The target was the DITP/XTP pyrophosphatase of Cardinium, with the sequence: METIAFVTSNALKLQDVKAILEDNVAFKFIHYDIALPELQASPDEISMNKCVTAATILQGPVVVEDTSLSCPSLNGLPGPYIKTFLAHIGLEGVARLLVSFPDKTAEARSTFAYTAGPNQPVKLFTGSMHGKIIMPHATNGVAGMHWGYIFQPDGHAVCYASLDKTKKNKISHRYKALIQLKDYLINNNVKK

The starting design was a 64-residue minibinder: MSEEIRFLLNNLRKLVKSYKEGKMKENAEPIIELAAKNLKKLIEKNKDKEGYKEYLKIMEDYRK

Here is the predicted structure of the unmutated complex.
């Protein structure tokens, strides 16, 4: 059984990711909480650089994940910087960036980057979910820093954060990217 | 010493050795320092005195 490091500072992602990736496969994922630098670059470059850094530190196979939230009215912003925007101006602050634009559409994109080790190629797996930015409902402070509270997926009447886990896993940008990663790992594991 | 701390110490030692031998590419120092910071935090959380002594020796070698 091959062990792959899943490197993230967001431990909440771990259970969902493991549930999808470890189902009926001979892979085990071990979490490492390392805050990897995100230098200004394209989303793909950010993901690739994080993957290389993690593989260098851990000297083995790694997976990293990045999420971006891109609005056409903002020419793709906040893009990969959505967490920084939320930290500085909050959910309502991000939603208010769109108040003067008729087009409230947005794309949530998840990118997983995998490498078999240091100095090995990096493979990218991406998934997208389309929707629109909405004003957050008044909630307690515990709910305040997840972009899912201001993103309404196409075909749904509520924000992403309000969908139950089963529905999220079926439509989410993360799920779409994870299926691709899982298929890649399965095809390469058979060859071992 | 836990299995995780031993693993990360060995990796840090290898990184420092590669760096001192001139075998690492650009951005070697930020990567080593990131690895060291995360390992130190784990060692302190586990109150691993033996691990801390090994960590300090590796970082002393790095700075020479």
């Amino acid at each position: 059984m091959e062990t792959i490091a899943f490197v993230t500072s967001n431990a909440l992602k771990l259970q969902d990711v493991k549930a999808i990736l470890e189902d009926n496969v001979a892979f085990k994922f071990i979490h490492y909480d390392i805050a990897l630098p995100e230098l200004q670059a394209s989303p793909d470059e950010i993901s690739m650089n994080k993957c290389v850094t993690a593989a260098t530190i851990l000297q083995g196979p790694v997976v990293v994940e990045d999420t971006s939230l891109s609005c056409p009215s903002l020419n793709g912003l906040p893009g990969p910087y959505i967490k920084t925007f939320l930290a500085h101006i909050g959910l309502e602050g991000v939603a208010r960036l769109l108040v003067s634009f008729p087009d409230k559409t947005a794309e949530a994109r998840s990118t997983f980057a995998y490498t078999a080790g240091p100095n090995q190629p990096v493979k990218l797996f991406t998934g997208s979910m389309h929707g629109k930015i909405i004003m957050p409902h008044a909630t307690n402070g515990v709910a305040g820093m997840h972009w899912g509270y201001i993103f309404q997926p196409d075909g749904h009447a509520v924000c992403y954060a309000s969908l139950d886990k089963t529905k999220k896993n079926k439509i989410s940008h993360r799920y779409k990217a994870l299926i691709q990663l899982k298929d890649y790992l399965i095809n390469n594991n058979v060859k071992k | 010493m836990s299995e995780e701390i031993r693993f990360l110490l060995n990796n840090l030692r290898k990184l420092v050795k590669s760096y001192k031998e001139g075998k690492m590419k650009e951005n070697a120092e930020p990567i080593i320092e990131l690895a060291a910071k995360n390992l130190k935090k784990l060692i302190e959380k586990n109150k691993d005195k033996e691990g801390y002594k090994e960590y300090l020796k590796i970082m002393e070698d790095y700075r020479k």

The target site considered here comprised strand residues Thr3, Ala5, Lys28, Ile30, His31 and Tyr32, loop residues Asp33, Ile34, Ala35 and Gln59, and helical residues Thr53, Thr56, Ile57 and Leu58. All structures and outcomes were computed, and none was measured. Each variant was compared with the template, the best design up to that point. The first template was the starting design, which could not be placed reliably on the target and so had no assignable contacts.

The first variant, p.Phe7His + p.Asn11Ala, altered two residues of the binder's first helix. Predicted affinity decreased. The binding mode remained uncertain, leaving no contacts to explain the loss.

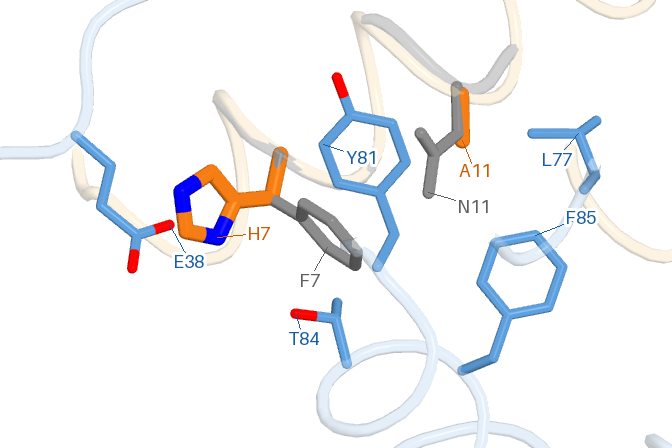
The p.Phe7His + p.Asn11Ala edits near target Glu38, Leu77, Tyr81, Thr84 and Phe85, with old side chains in gray, new ones in orange and target residues in blue. Only one of the repeated predictions is pictured each time, with dashes for its possible hydrogen bonds; the description keeps to bonds found in a majority of the models.

In p.Phe7Ser + p.Ala35Thr, a small hydroxyl-bearing residue entered each of the first two helices. This variant was predicted to bind more weakly, and its position on the target was likewise unresolved.

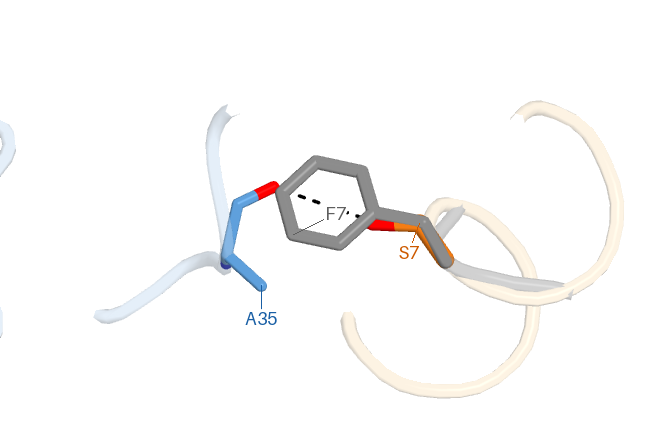
The p.Phe7Ser edit and target Ala35.

The single edit p.Leu34Met replaced a branched side chain in the second helix with a more flexible one. The result was a predicted loss, again without a dependable model of the complex.

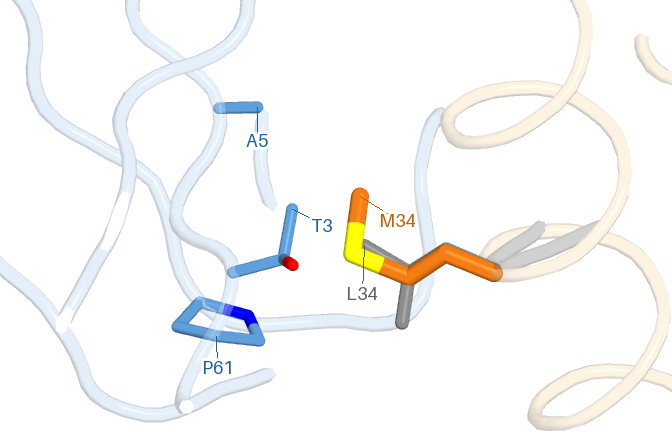
The p.Leu34Met edit with target Thr3, Ala5 and Pro61.

Next, p.Asn11Ala was tested alone, exchanging an amide for a helix-favoring methyl group. Predicted affinity fell, and no defined interface emerged.

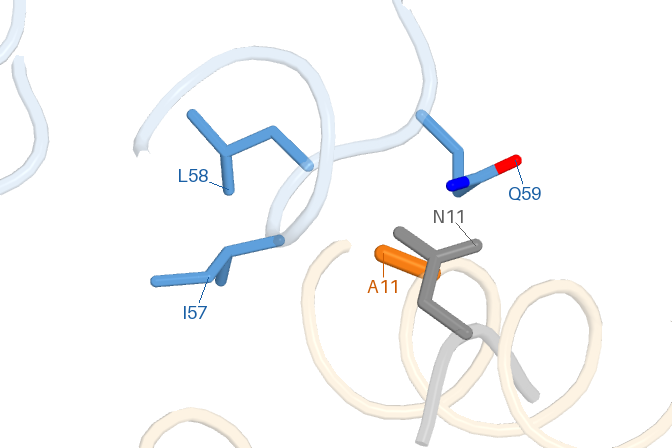
The p.Asn11Ala edit with target Ile57, Leu58 and Gln59.

The variant p.Asn11Ala + p.Ile31Tyr + p.Asn38Glu combined that edit with two in the second helix. Predicted affinity increased, and this became the template. The binder now had a defined position: Ala11 lay against target Leu58 and Gln59, Tyr31 against target Thr53, Thr56 and Ile57, and Glu38 against target Ile34. A small side chain and a broad ring plausibly let both helices settle onto this partly nonpolar surface. No single edit could be credited, although Ala11 alone had been insufficient.

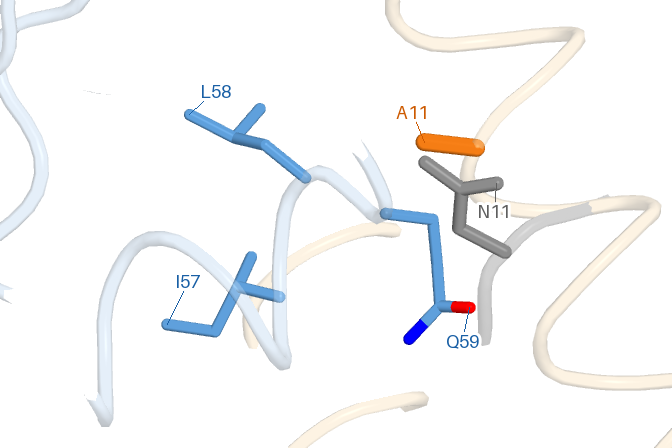
The p.Asn11Ala edit beside target Ile57, Leu58 and Gln59.

The edit p.Glu4Gln neutralized a first-helix residue that touched target Ile30 and made a backbone hydrogen bond to target Tyr32. The variant was predicted to bind more tightly and was carried forward. Gln4 kept both interactions, packed against Tyr32 and added a hydrogen bond to the backbone of target His31. Elsewhere, binder Glu38 gained a hydrogen bond to the backbone of target Asp33. An amide can donate hydrogen bonds where a carboxylate cannot, which probably suited the exposed backbone of this strand.

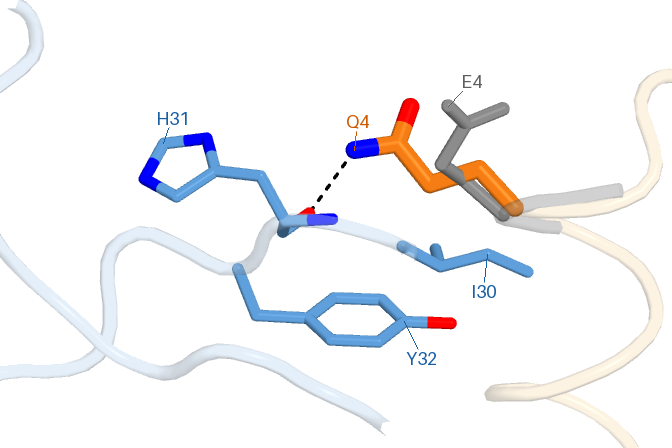
The p.Glu4Gln edit with target Ile30, His31 and Tyr32.

With p.Leu15Val, a first-helix residue contacting target Thr56, Ile57 and Gln59 was shortened. Predicted affinity decreased sharply, and the binder could no longer be placed with confidence. Valine may have been too short to reach this patch, and it is also less favorable in a helix.

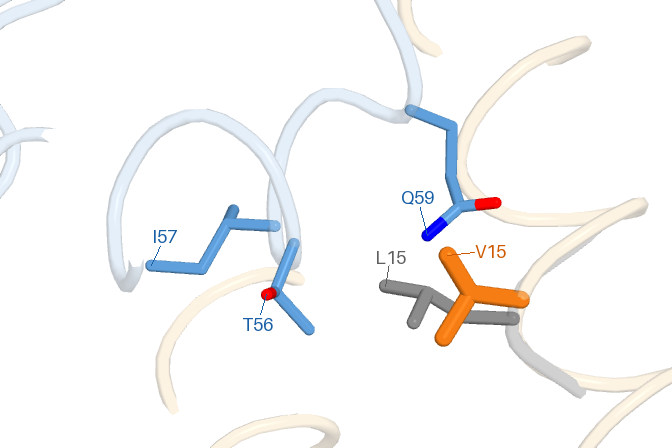
The p.Leu15Val edit with target Thr56, Ile57 and Gln59.

The pair p.Glu3Tyr + p.Phe7Leu changed the start of the first helix. Glu3 had formed a salt bridge with target Lys28, hydrogen-bonded to target Thr3 and touched target Ile30, while Phe7 had rested on target Thr3 and Tyr32. A large predicted loss followed, with no reliable binding mode. Removal of the charge pair, the aromatic packing or both could have been responsible.

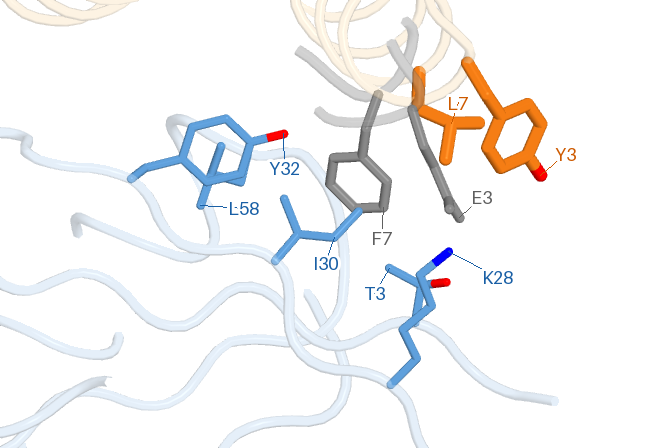
The p.Glu3Tyr + p.Phe7Leu edits with target Thr3, Lys28, Ile30, Tyr32 and Leu58.

In p.Gln4Ile + p.Ala11Ser + p.Glu38Asn, the edits fell on the residues hydrogen-bonded to the backbone of target His31 and Asp33, and on the alanine facing target Leu58 and Gln59. The variant was predicted to bind far more weakly, and its placement became uncertain. Isoleucine has no polar side-chain group and asparagine has less reach than glutamate, so both bonds may have been forfeited, but the three effects could not be separated.

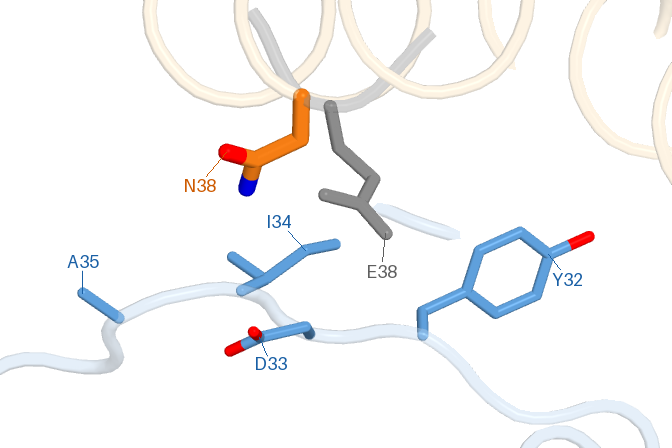
The p.Glu38Asn edit with target Tyr32, Asp33, Ile34 and Ala35.

The edit p.Tyr31Phe removed only the hydroxyl from the ring lying on target Thr53, Thr56 and Ile57. Predicted affinity dropped steeply, and the interface lost definition. The contacts did not explain this, since no hydrogen bond had been assigned to the hydroxyl, but the ring alone appeared insufficient.

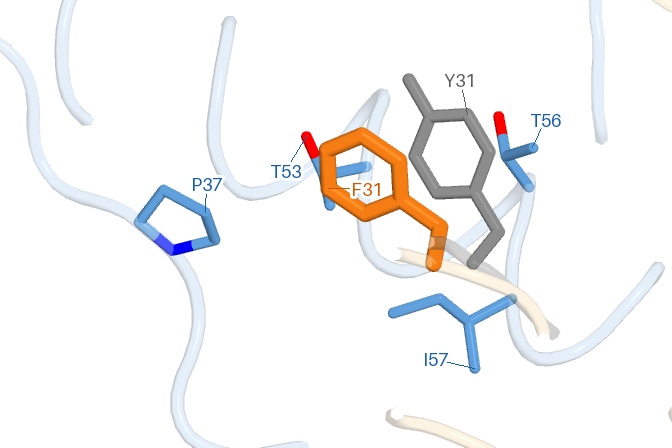
The p.Tyr31Phe edit with target Pro37, Thr53, Thr56 and Ile57.

The edit p.Gln4Val placed a short nonpolar residue where glutamine had engaged target Ile30, His31 and Tyr32. This gave a large predicted loss and no trustworthy complex. Valine could not have reproduced the side-chain bond to His31, a likely part of the cost.

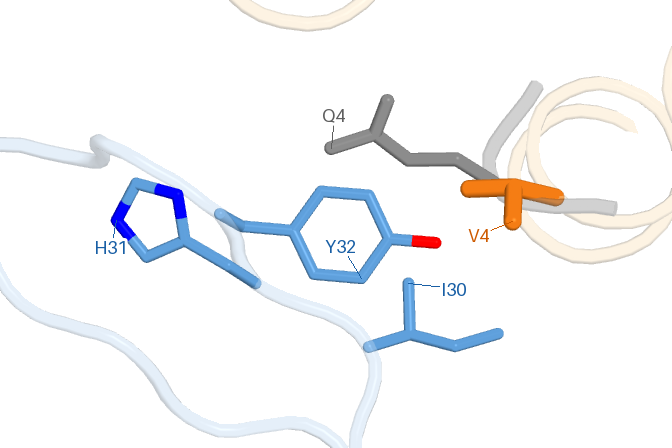
The p.Gln4Val edit with target Ile30, His31 and Tyr32.

The variant p.Ala28Pro + p.Leu34Met altered the second helix, where Ala28 had no persistent target contact and Leu34 touched target Ile34 and Ile57. It produced a predicted gain and became the template. Pro28 also made no lasting contact, Met34 retained only Ile57, and binder Leu15 lost its contact with target Thr56, so the contacts did not account for the gain. Proline may have stabilized the start of the helix, or methionine may have fitted more easily. The earlier predicted loss with methionine alone came in a design without a defined interface and did not settle the question.

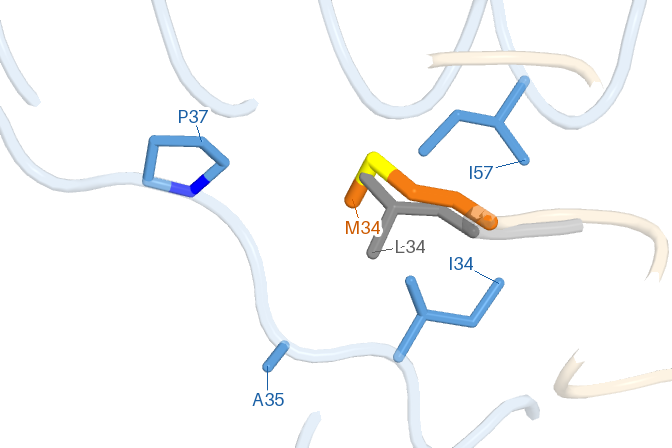
The p.Leu34Met edit with target Ile34, Ala35, Pro37 and Ile57.

In p.Phe7Glu + p.Ala11Ser + p.Met34Ile, the outgoing phenylalanine had touched target Thr3, Ile30 and Tyr32, the alanine target Leu58 and Gln59, and the methionine target Ile57. Predicted affinity decreased. Glu7 kept only Ile30, Ser11 hydrogen-bonded to the backbone of Leu58 but left Gln59, and binder Ile34 still met Ile57. Binder Glu38 also lost its packing on target Tyr32 and its bond to target Asp33. The new hydrogen bond apparently did not offset these losses, though no one edit could be blamed.

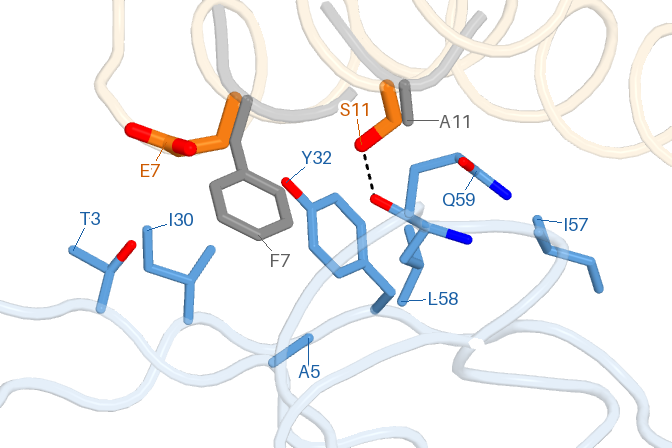
The p.Phe7Glu + p.Ala11Ser edits with target Thr3, Ile30, Tyr32, Leu58 and Gln59.

The edit p.Lys41Tyr replaced a second-helix residue that only grazed target Asp33. Predicted affinity was essentially unchanged, and the template was retained. Tyr41 found no stable partner, and binder Glu38 lost its packing on target Tyr32. Position 41 probably lay too far toward the rim to contribute much.

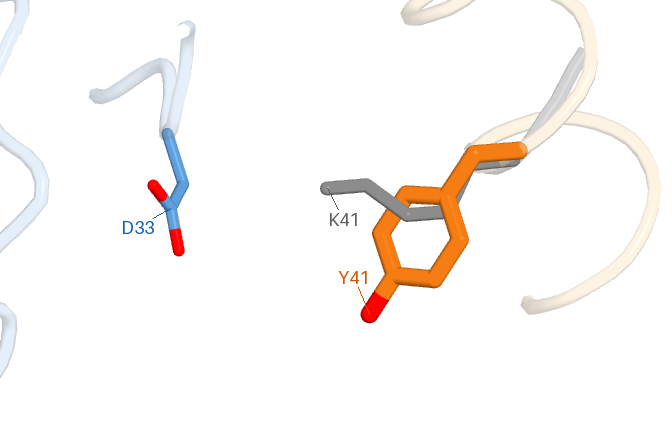
The p.Lys41Tyr edit and target Asp33.

With p.Gln4Leu, the glutamine bonded to target His31 and Tyr32 gave way to a nonpolar residue of similar size. The variant was predicted to bind much more weakly and had no well-defined position. Because leucine is longer than valine and favors helices, the shared loss pointed to the missing amide more than to size or helix stability.

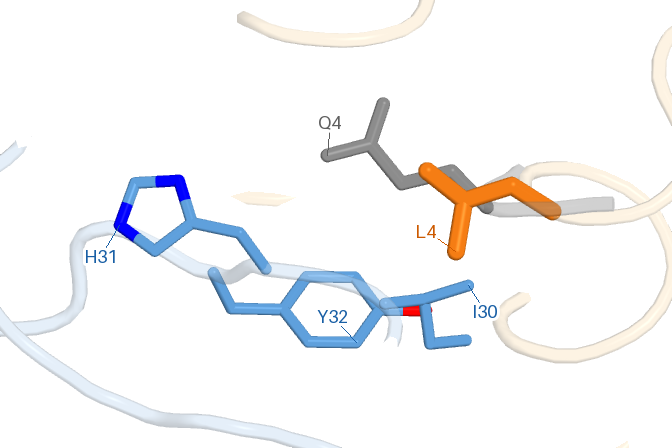
The p.Gln4Leu edit with target Ile30, His31 and Tyr32.

The combination p.Glu3Ser + p.Leu15Pro + p.Glu38Tyr replaced the partner of target Thr3 and Lys28, the leucine on target Ile57 and Gln59, and the glutamate lying along target Tyr32, Asp33 and Ile34. Predicted affinity decreased greatly, and no reliable interface remained. Serine could not form the salt bridge, proline probably distorted the first helix, and tyrosine may have fitted poorly against the loop, but their shares were unknown.

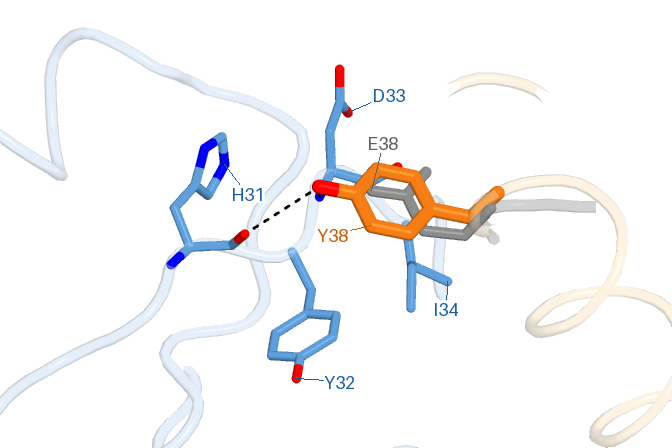
The p.Glu38Tyr edit with target His31, Tyr32, Asp33 and Ile34.

The best design overall therefore carried p.Glu4Gln + p.Asn11Ala + p.Ala28Pro + p.Ile31Tyr + p.Leu34Met + p.Asn38Glu. It had a confidently modelled interface and was predicted to bind far more tightly than the starting design. Its sequence was: MSEQIRFLLNALRKLVKSYKEGKMKENPEPYIEMAAKELKKLIEKNKDKEGYKEYLKIMEDYRK

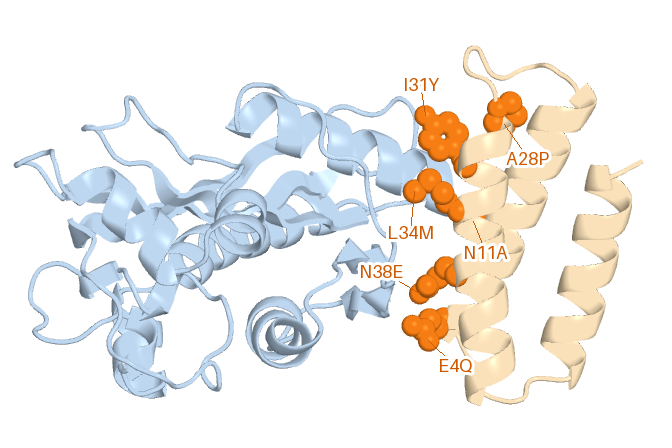
The whole final complex, with the target in pale blue, the binder in pale orange and side chains differing from the start as orange spheres.

Taken together, the predictions favored two helices spanning the target's strand and helical patch. The clearest preferences, each supported by single edits, were for binder Gln4 against the backbone of target His31, Leu15 on target Ile57 and Gln59, and Tyr31 on target Thr56 and Ile57. Evidence from combined edits also favored an acidic Glu3 opposite target Lys28, an aromatic Phe7 over target Thr3, Ile30 and Tyr32, a small Ala11 against target Leu58 and Gln59, Met34 on target Ile57 together with Pro28, and Glu38 reaching the backbone of target Asp33. Binder Leu8 and Leu42 also packed on target Tyr32, and Lys14 on target Gln59, but these were never varied. Position 41 tolerated tyrosine without benefit. The predictions argued against aliphatic residues at position 4, shortening Leu15 or replacing it with proline, and removing the hydroxyl of Tyr31.